# Mutating an antibody Fv against a reductase C-terminal domain-containing protein

The target is a reductase C-terminal domain-containing protein from a Gammaproteobacteria bacterium.

Target sequence: MPWFWSDQFDLKLVIVGVSHGYDTVILRGAPASRSFSACYLRGGELIAIDTVNAPKDQMAARKLIAAHVRPSPDKLADPAIPLKDTF

Starting Fv, numbered sequentially along each chain: VH: EVQLVESGGGLIQPGGSLRLSCSASEFTVKRYDMTWVRQAPGKGLEWVSIIYVYGYTLYADSVKGRFSISRDDSRNTLYLQMNSLRAEDTAVYYCARALRRGSGDYYHYDVVIWGQGTMVTVSS VL: QSALTQPPSASGSPGQSVTISCTGTRSDIGGFDFVSWYQQHPGKAPKLIISEVNKRPSGVPARFSGSKSGNRASLTVSGLQTEDEADYYCSSPNVDSPLSVFGTGTKVTVL

A model of the two together, with the target as the first chain:
Amino acid sequence: MPWFWSDQFDLKLVIVGVSHGYDTVILRGAPASRSFSACYLRGGELIAIDTVNAPKDQMAARKLIAAHVRPSPDKLADPAIPLKDTF
Amino acid sequence: EVQLVESGGGLIQPGGSLRLSCSASEFTVKRYDMTWVRQAPGKGLEWVSIIYVYGYTLYADSVKGRFSISRDDSRNTLYLQMNSLRAEDTAVYYCARALRRGSGDYYHYDVVIWGQGTMVTVSS
Amino acid sequence: QSALTQPPSASGSPGQSVTISCTGTRSDIGGFDFVSWYQQHPGKAPKLIISEVNKRPSGVPARFSGSKSGNRASLTVSGLQTEDEADYYCSSPNVDSPLSVFGTGTKVTVL
Repeated sequence: MPWFWSDQFDLKLVIVGVSHGYDTVILRGAPASRSFSACYLRGGELIAIDTVNAPKDQMAARKLIAAHVRPSPDKLADPAIPLKDTF
Repeated sequence: EVQLVESGGGLIQPGGSLRLSCSASEFTVKRYDMTWVRQAPGKGLEWVSIIYVYGYTLYADSVKGRFSISRDDSRNTLYLQMNSLRAEDTAVYYCARALRRGSGDYYHYDVVIWGQGTMVTVSS
Repeated sequence: QSALTQPPSASGSPGQSVTISCTGTRSDIGGFDFVSWYQQHPGKAPKLIISEVNKRPSGVPARFSGSKSGNRASLTVSGLQTEDEADYYCSSPNVDSPLSVFGTGTKVTVL
């Protein structure tokens, strides 16, 4: 049974940015976990992040998306690297 | 030429199970947010479930815990597993491709590509 | 979960205008600018005709327009044609629901 789907507390998905037009999705963490982010890229630019119980990524993402950053895909995929350190 | 074709509907008794399938042509299912929308006979539309490109799922309260959305990337197919069916689940079920609108902690999607629908009848 | 309220029917002659209301609350229509409208001909799947209150997807005729004021959204079909005879549904996010909600539907008859 995936813990992601049967928790006593609702998992909170917060969408930061607008993902329309993305060409790549990079995961930070595993979707089966209780905490992960899905990062949407267009031409290397971070345009949106879906955060699931990931408040640090949620808070950091707003500034990075607004700044039109181009993060390294390998660093972006590593949840141990803070988002601010991926570009 | 982009198409979605549902199958697997039929007549089932309350408490039974069915699995709906949805085959896609001219696009790859795993690259898009995909959804099921249903319409009871003579009634309006109701969102049932959505699966995001990265595998996260949401369900209407009326089906949560009973229905499960999934996909098989090798077959380019979306599924809806329906368990513990009830008479109120009787509807035409549409497979569809969604397009996200907006951001934040609210979830809005336009349904931009619809299948033809498959009928599920739950009769006691 | 409450559906958004629409009149059950509306009618007009070819060339006239028909306006369909979609009434919600501050928890849906009043709180968001994400009203969508769908057209459904008998025996067919719905088709998206208005997005984000007033945006027309590619291929939707300009005679379809949308608007919103407070808790009410409207779809106007101007220059009514016989192929516009269909059911019309609105949709909006709602703060109390995990998924968006649809309106009750309006059957438009072309006289």

All structures and binding changes here are computational predictions, not experimental observations.

## VH S103→M

VH S103, in CDR-H3, lies against target I15 and G17. With methionine here, predicted binding is essentially unchanged, and the starting design remains the running best. The methionine touches G17 but no longer I15, so its extra length seems to find no useful surface.

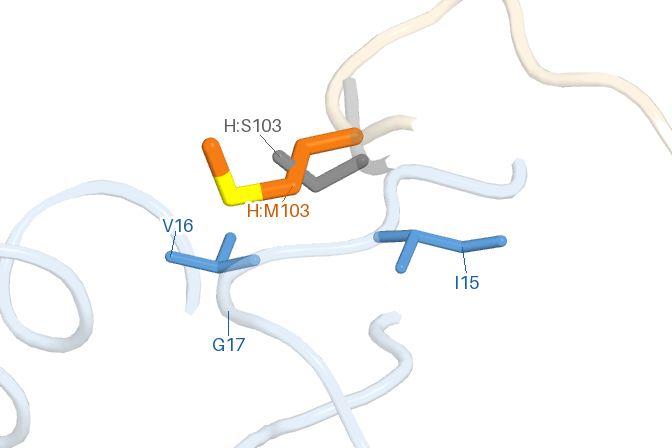
VH S103→M, with the old side chain gray, the new one orange, and target I15, V16 and G17 blue. These views use one predicted model apiece and draw its polar contacts as dashes; the text goes by what most predictions agree on, which may be fewer bonds.

## VH Y54→K

VH Y54, in CDR-H2, nestles among target L27, F36, A38 and Y40 and hydrogen-bonds to target D50. Lysine is predicted to impair binding and is not kept. The variant cannot be placed reliably on the target. Although lysine could in principle pair with D50, a flexible, charged chain is probably a poor substitute for a ring in this largely hydrophobic patch.

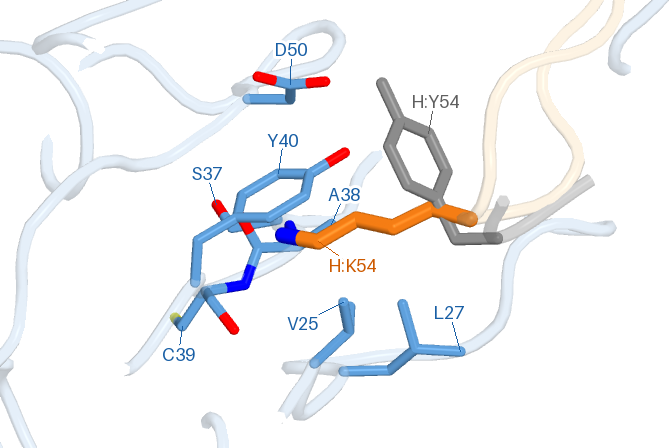
VH Y54→K, laid onto the earlier pose, near target L27, A38, Y40 and D50.

## VH Y52→F

VH Y52, also in CDR-H2, rests on target L13, and phenylalanine removes only its hydroxyl. The result is a large predicted gain, making this the running best. The ring still rests on L13, so the contacts do not explain the difference. One possibility is that the hydroxyl was shielded from water without a good hydrogen-bond partner.

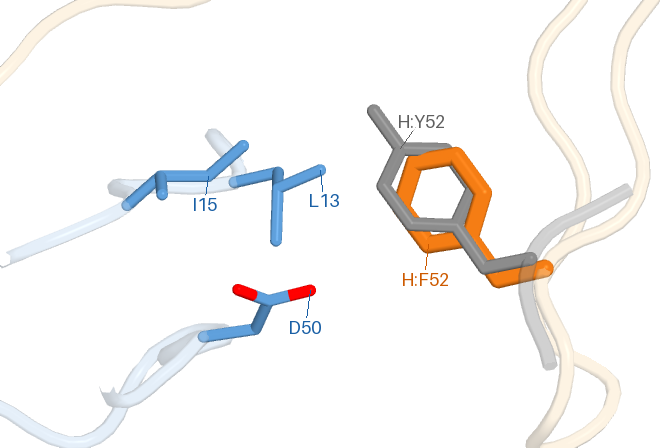
VH Y52→F beside target L13, I15 and D50.

## VH R100→Y

In CDR-H3, VH R100 leans on target I15 and forms a salt bridge with target D50. With tyrosine, computed binding goes down sharply, so arginine stays. No dependable pose emerges, but the likely cost is the salt bridge, which a neutral ring cannot supply.

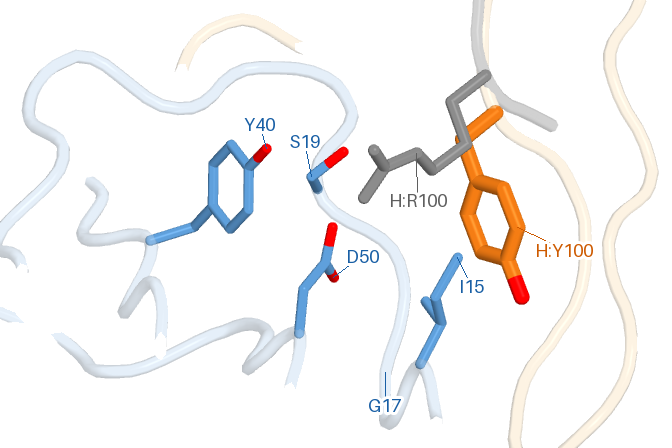
VH R100→Y with target I15, Y40 and D50.

## VH Y54→F / VH Y107→R

VH Y54 hydrogen-bonds to target D50 from its hydrophobic patch, while VH Y107 touches target L13 and hydrogen-bonds to its backbone. The double variant is predicted to bind far more weakly and is dropped. Its binding geometry is uncertain. Losing the hydroxyl at VH 54 could be responsible, as could putting a charge beside a leucine; this variant cannot separate the two.

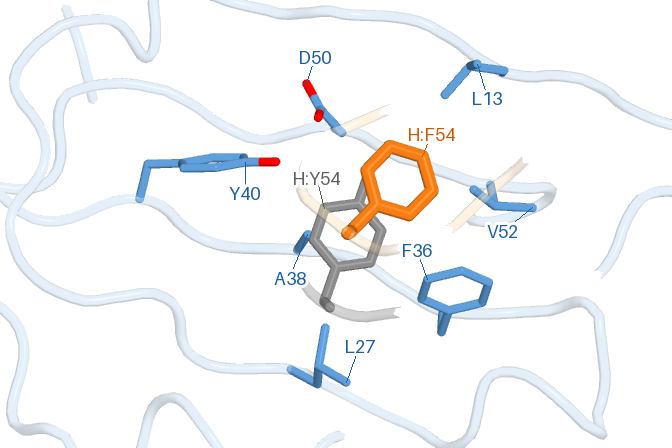
VH Y54→F among target L27, F36, A38, Y40 and D50.

## VH Y56→F / VL P98→Y

VH Y56, in CDR-H2, sits against target F36 and V52, whereas VL P98, in CDR-L3, has no lasting target contact. Together the mutations are predicted to improve binding, and both join the running best.

VH F56 keeps the old contacts and adds target L11. VL Y98 now lies against target L11 and L13 and hydrogen-bonds to their backbone. Tyrosine plausibly suits this spot because its ring covers the leucines while it also offers a polar partner to the main chain. Either mutation, or both, may account for the gain.

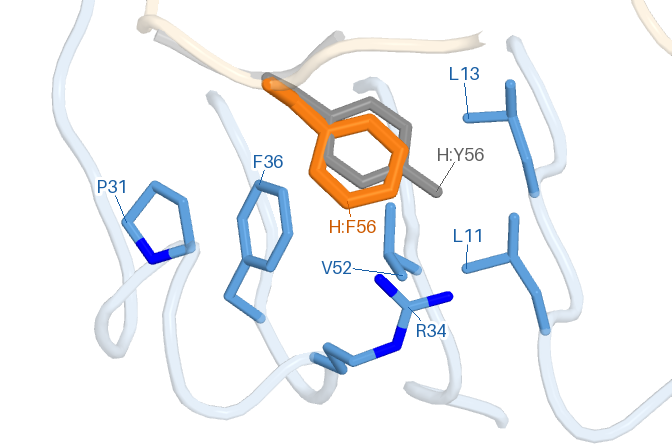
VH Y56→F near target L11, F36 and V52.

## VH L99→I / VH R100→K

VH L99 touches target H20, and its neighbour VH R100 engages target I15 and D50. After these conservative mutations, predicted binding is about the same, and neither is adopted. VH I99 makes no persistent contact, but VH K100 preserves the I15 contact and the salt bridge and adds a hydrogen bond to target Y40. Positive charge may thus matter more than arginine itself, though opposing effects could be cancelling.

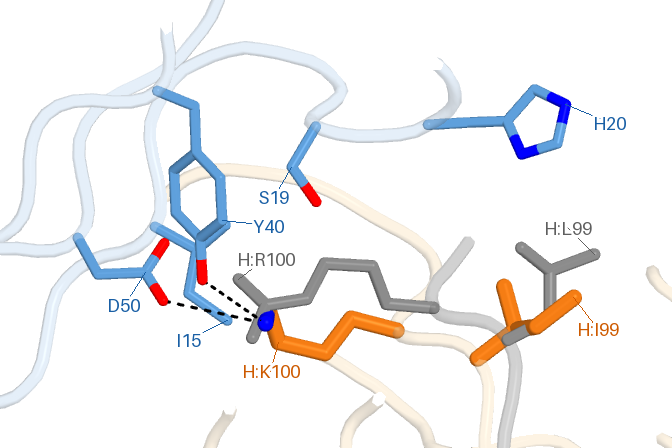
VH L99→I / VH R100→K with target I15, H20, Y40 and D50.

## VH R31→E / VH S103→P

VH R31, in CDR-H1, lies against target Y22, hydrogen-bonds to it through its own backbone, and also bonds to the backbone of target D23. VH S103 only grazes target I15, V16, G17 and R62. Predicted binding is reduced, and the running best stands.

VH E31 retains just the backbone bond to Y22, VH P103 meets V16, and VL Y98 loses its packing against target L13. An acid near D23 may be unfavorable, or proline may constrain CDR-H3 awkwardly.

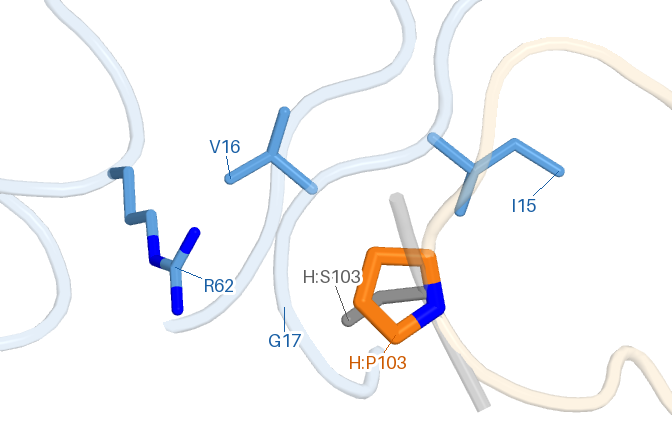
VH S103→P beside target I15, V16, G17 and R62.

## VH G102→V

VH G102, in CDR-H3, makes only glancing contact with target I15 and G17. Computed binding goes up with valine, which is carried forward.

The new side chain meets target V18 and the pose shifts. VH D105 gains a salt bridge with target R62, while hydrogen bonds are lost between VH R31 and target D23 and between the backbones of VH G104 and target I15. The added hydrophobic contact and charge pair apparently outweigh those losses. One small mutation can reorganize contacts well beyond its own site.

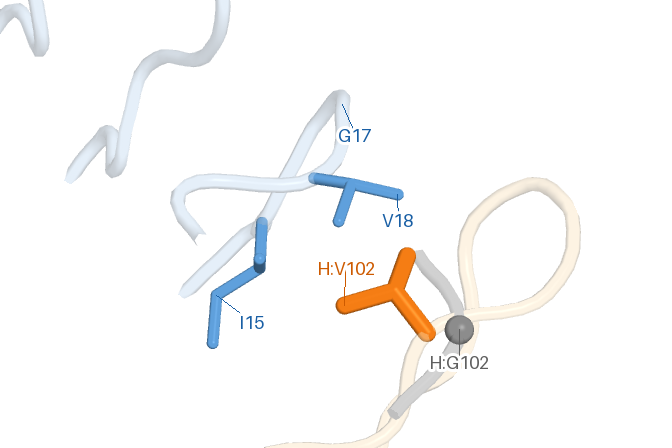
VH G102→V with target I15, G17 and V18.

## VL N54→S

VL N54, in CDR-L2, has no stable contact with the target. Serine leaves computed binding roughly level and is not retained. It does not engage the target either, which probably explains the result. VL Y98 loses its packing against target L13, at no evident cost.

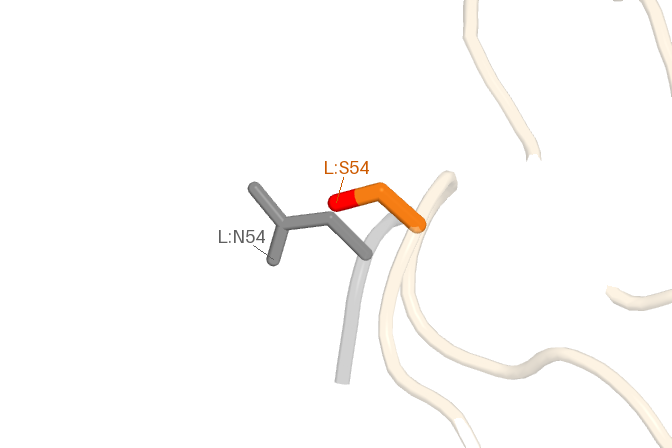
VL N54→S, with no target residue near enough to draw.

## VH Y54→I / VH R100→K

The patch around VH Y54 now includes target V25. Both this tyrosine and VH R100 still bond to target D50, and the arginine touches target I15. Replacing both brings a large predicted loss, and the variant is discarded. There is no trustworthy pose to inspect. Lysine was tolerated earlier, in a different context, so suspicion falls on isoleucine, which has neither ring nor hydroxyl.

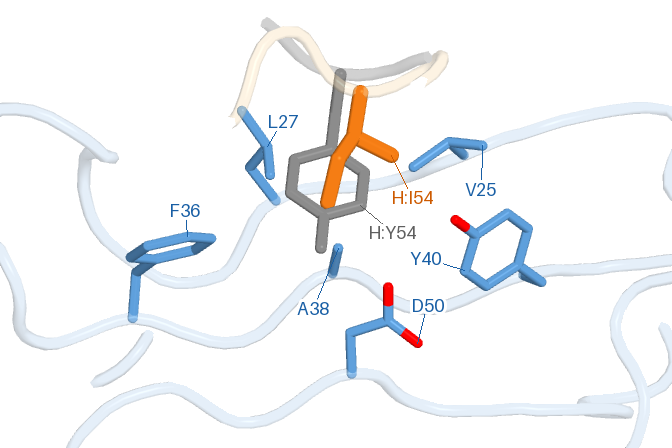
VH Y54→I, laid onto the earlier pose, among target V25, L27, F36, Y40 and D50.

## VH R31→V / VH F56→Q

VH R31 contacts target Y22, and VH F56 covers target L11, F36 and V52. This pair is predicted to impair binding severely, leaving the running best as it is. The complex has no well-defined arrangement. Polar glutamine is probably ill suited to that hydrophobic surface, and valine may be too short to lie along Y22, but their shares are unknown.

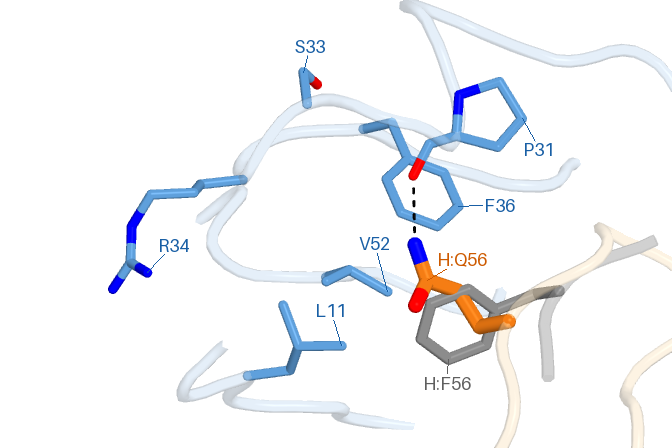
VH F56→Q near target L11, P31, F36 and V52.

## VH F56→D / VH R100→F

Here an acid replaces the ring on target L11, F36 and V52, and a ring replaces the arginine at target I15 and D50. Computed binding goes down steeply, and both mutations are rejected. Without a reliable pose, chemistry suggests two possible penalties: a charge faces nonpolar side chains, and D50 loses its positive partner.

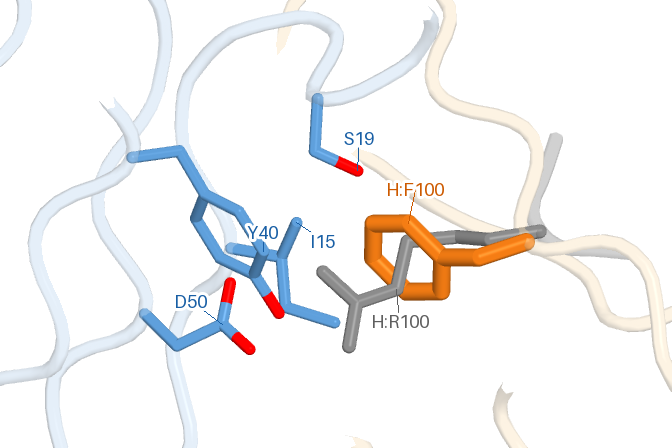
VH R100→F, laid onto the earlier pose, with target I15, S19, Y40 and D50.

## VH R31→Q / VH R100→G

This variant replaces two arginines, one on target Y22 and the other at target I15 and D50. Predicted binding is greatly reduced, so both arginines stay. The new contacts cannot be assigned with confidence. Glutamine may contribute, but the result fits the other variants that remove the positive charge at VH 100.

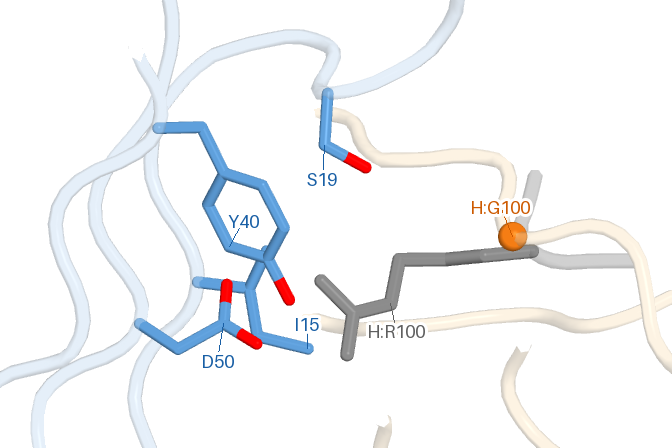
VH R100→G beside target I15, S19, Y40 and D50.

## VH K30→S / VL S100→G

Neither VH K30, in CDR-H1, nor VL S100, in CDR-L3, touches the target consistently. The variant is predicted to bind more tightly and becomes the running best.

The new residues make no steady contact either. However, VH R31 regains its hydrogen bond to the backbone of target D23, while VH F52 loses contact with target L13. An indirect effect on loop shape is plausible, but the contacts give no clear explanation and single out neither mutation.

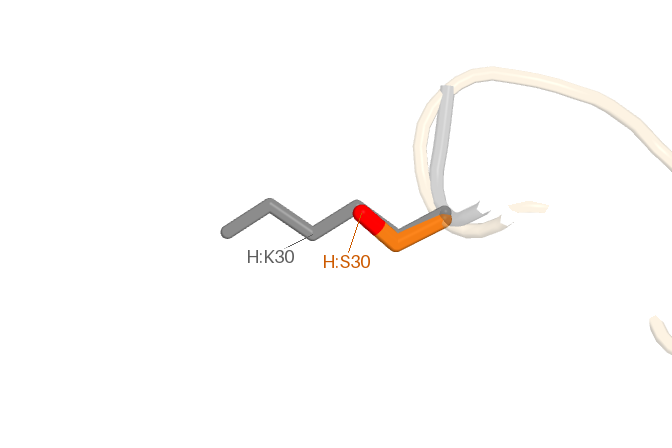
VH K30→S, with no target residue close enough to show.

## VH Y107→I

VH Y107, in CDR-H3, now rests against target I15. Isoleucine produces a large predicted loss, and tyrosine is kept. The new side chain still touches I15, but the pose shifts. The broad ring may support the Fv's orientation in a way that a smaller, branched side chain cannot.

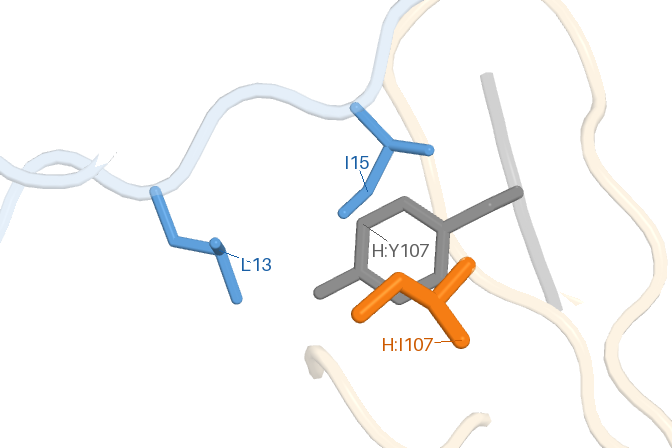
VH Y107→I with target L13 and I15.

## The final design and what the predictions favor

The overall best carries VH K30→S / VH Y52→F / VH Y56→F / VH G102→V / VL P98→Y / VL S100→G and is predicted to bind far more tightly than the starting design, with a confidently modelled interface.

Final sequence: VH: EVQLVESGGGLIQPGGSLRLSCSASEFTVSRYDMTWVRQAPGKGLEWVSIIFVYGFTLYADSVKGRFSISRDDSRNTLYLQMNSLRAEDTAVYYCARALRRVSGDYYHYDVVIWGQGTMVTVSS VL: QSALTQPPSASGSPGQSVTISCTGTRSDIGGFDFVSWYQQHPGKAPKLIISEVNKRPSGVPARFSGSKSGNRASLTVSGLQTEDEADYYCSSPNVDSYLGVFGTGTKVTVL

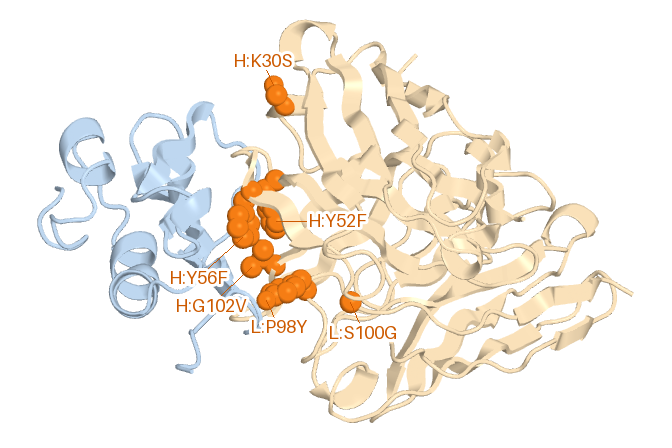
The final complex, with the target pale blue, the binder pale orange, and side chains that differ from the start as orange spheres.

The predictions favor a binder that meets target D50 with both a hydrogen bond and a positive charge. Tyrosine at VH 54 supplies the first while covering target V25, L27, F36, A38 and Y40. Arginine, or possibly lysine, at VH 100 supplies the second.

Around this core, aromatic rings are favored: VH F56 on target L11, P31, F36 and V52, VL Y98 on target L11 and L13, and VH Y107 on target I15. Phenylalanine is preferred to tyrosine at VH 52, and valine to glycine at VH 102, although neither is a main contact in the final model. VH V53 rests on target Y40, VH R31 holds target Y22 and D23, and acidic VH D105 pairs with target R62.

The predictions argue against replacing VH Y54, removing the charge at VH 100, or trading VH Y107 for a nonaromatic residue. Polar or acidic replacements for VH F56 and substitutions of VH R31 also look unfavorable, though that evidence comes only from paired mutations.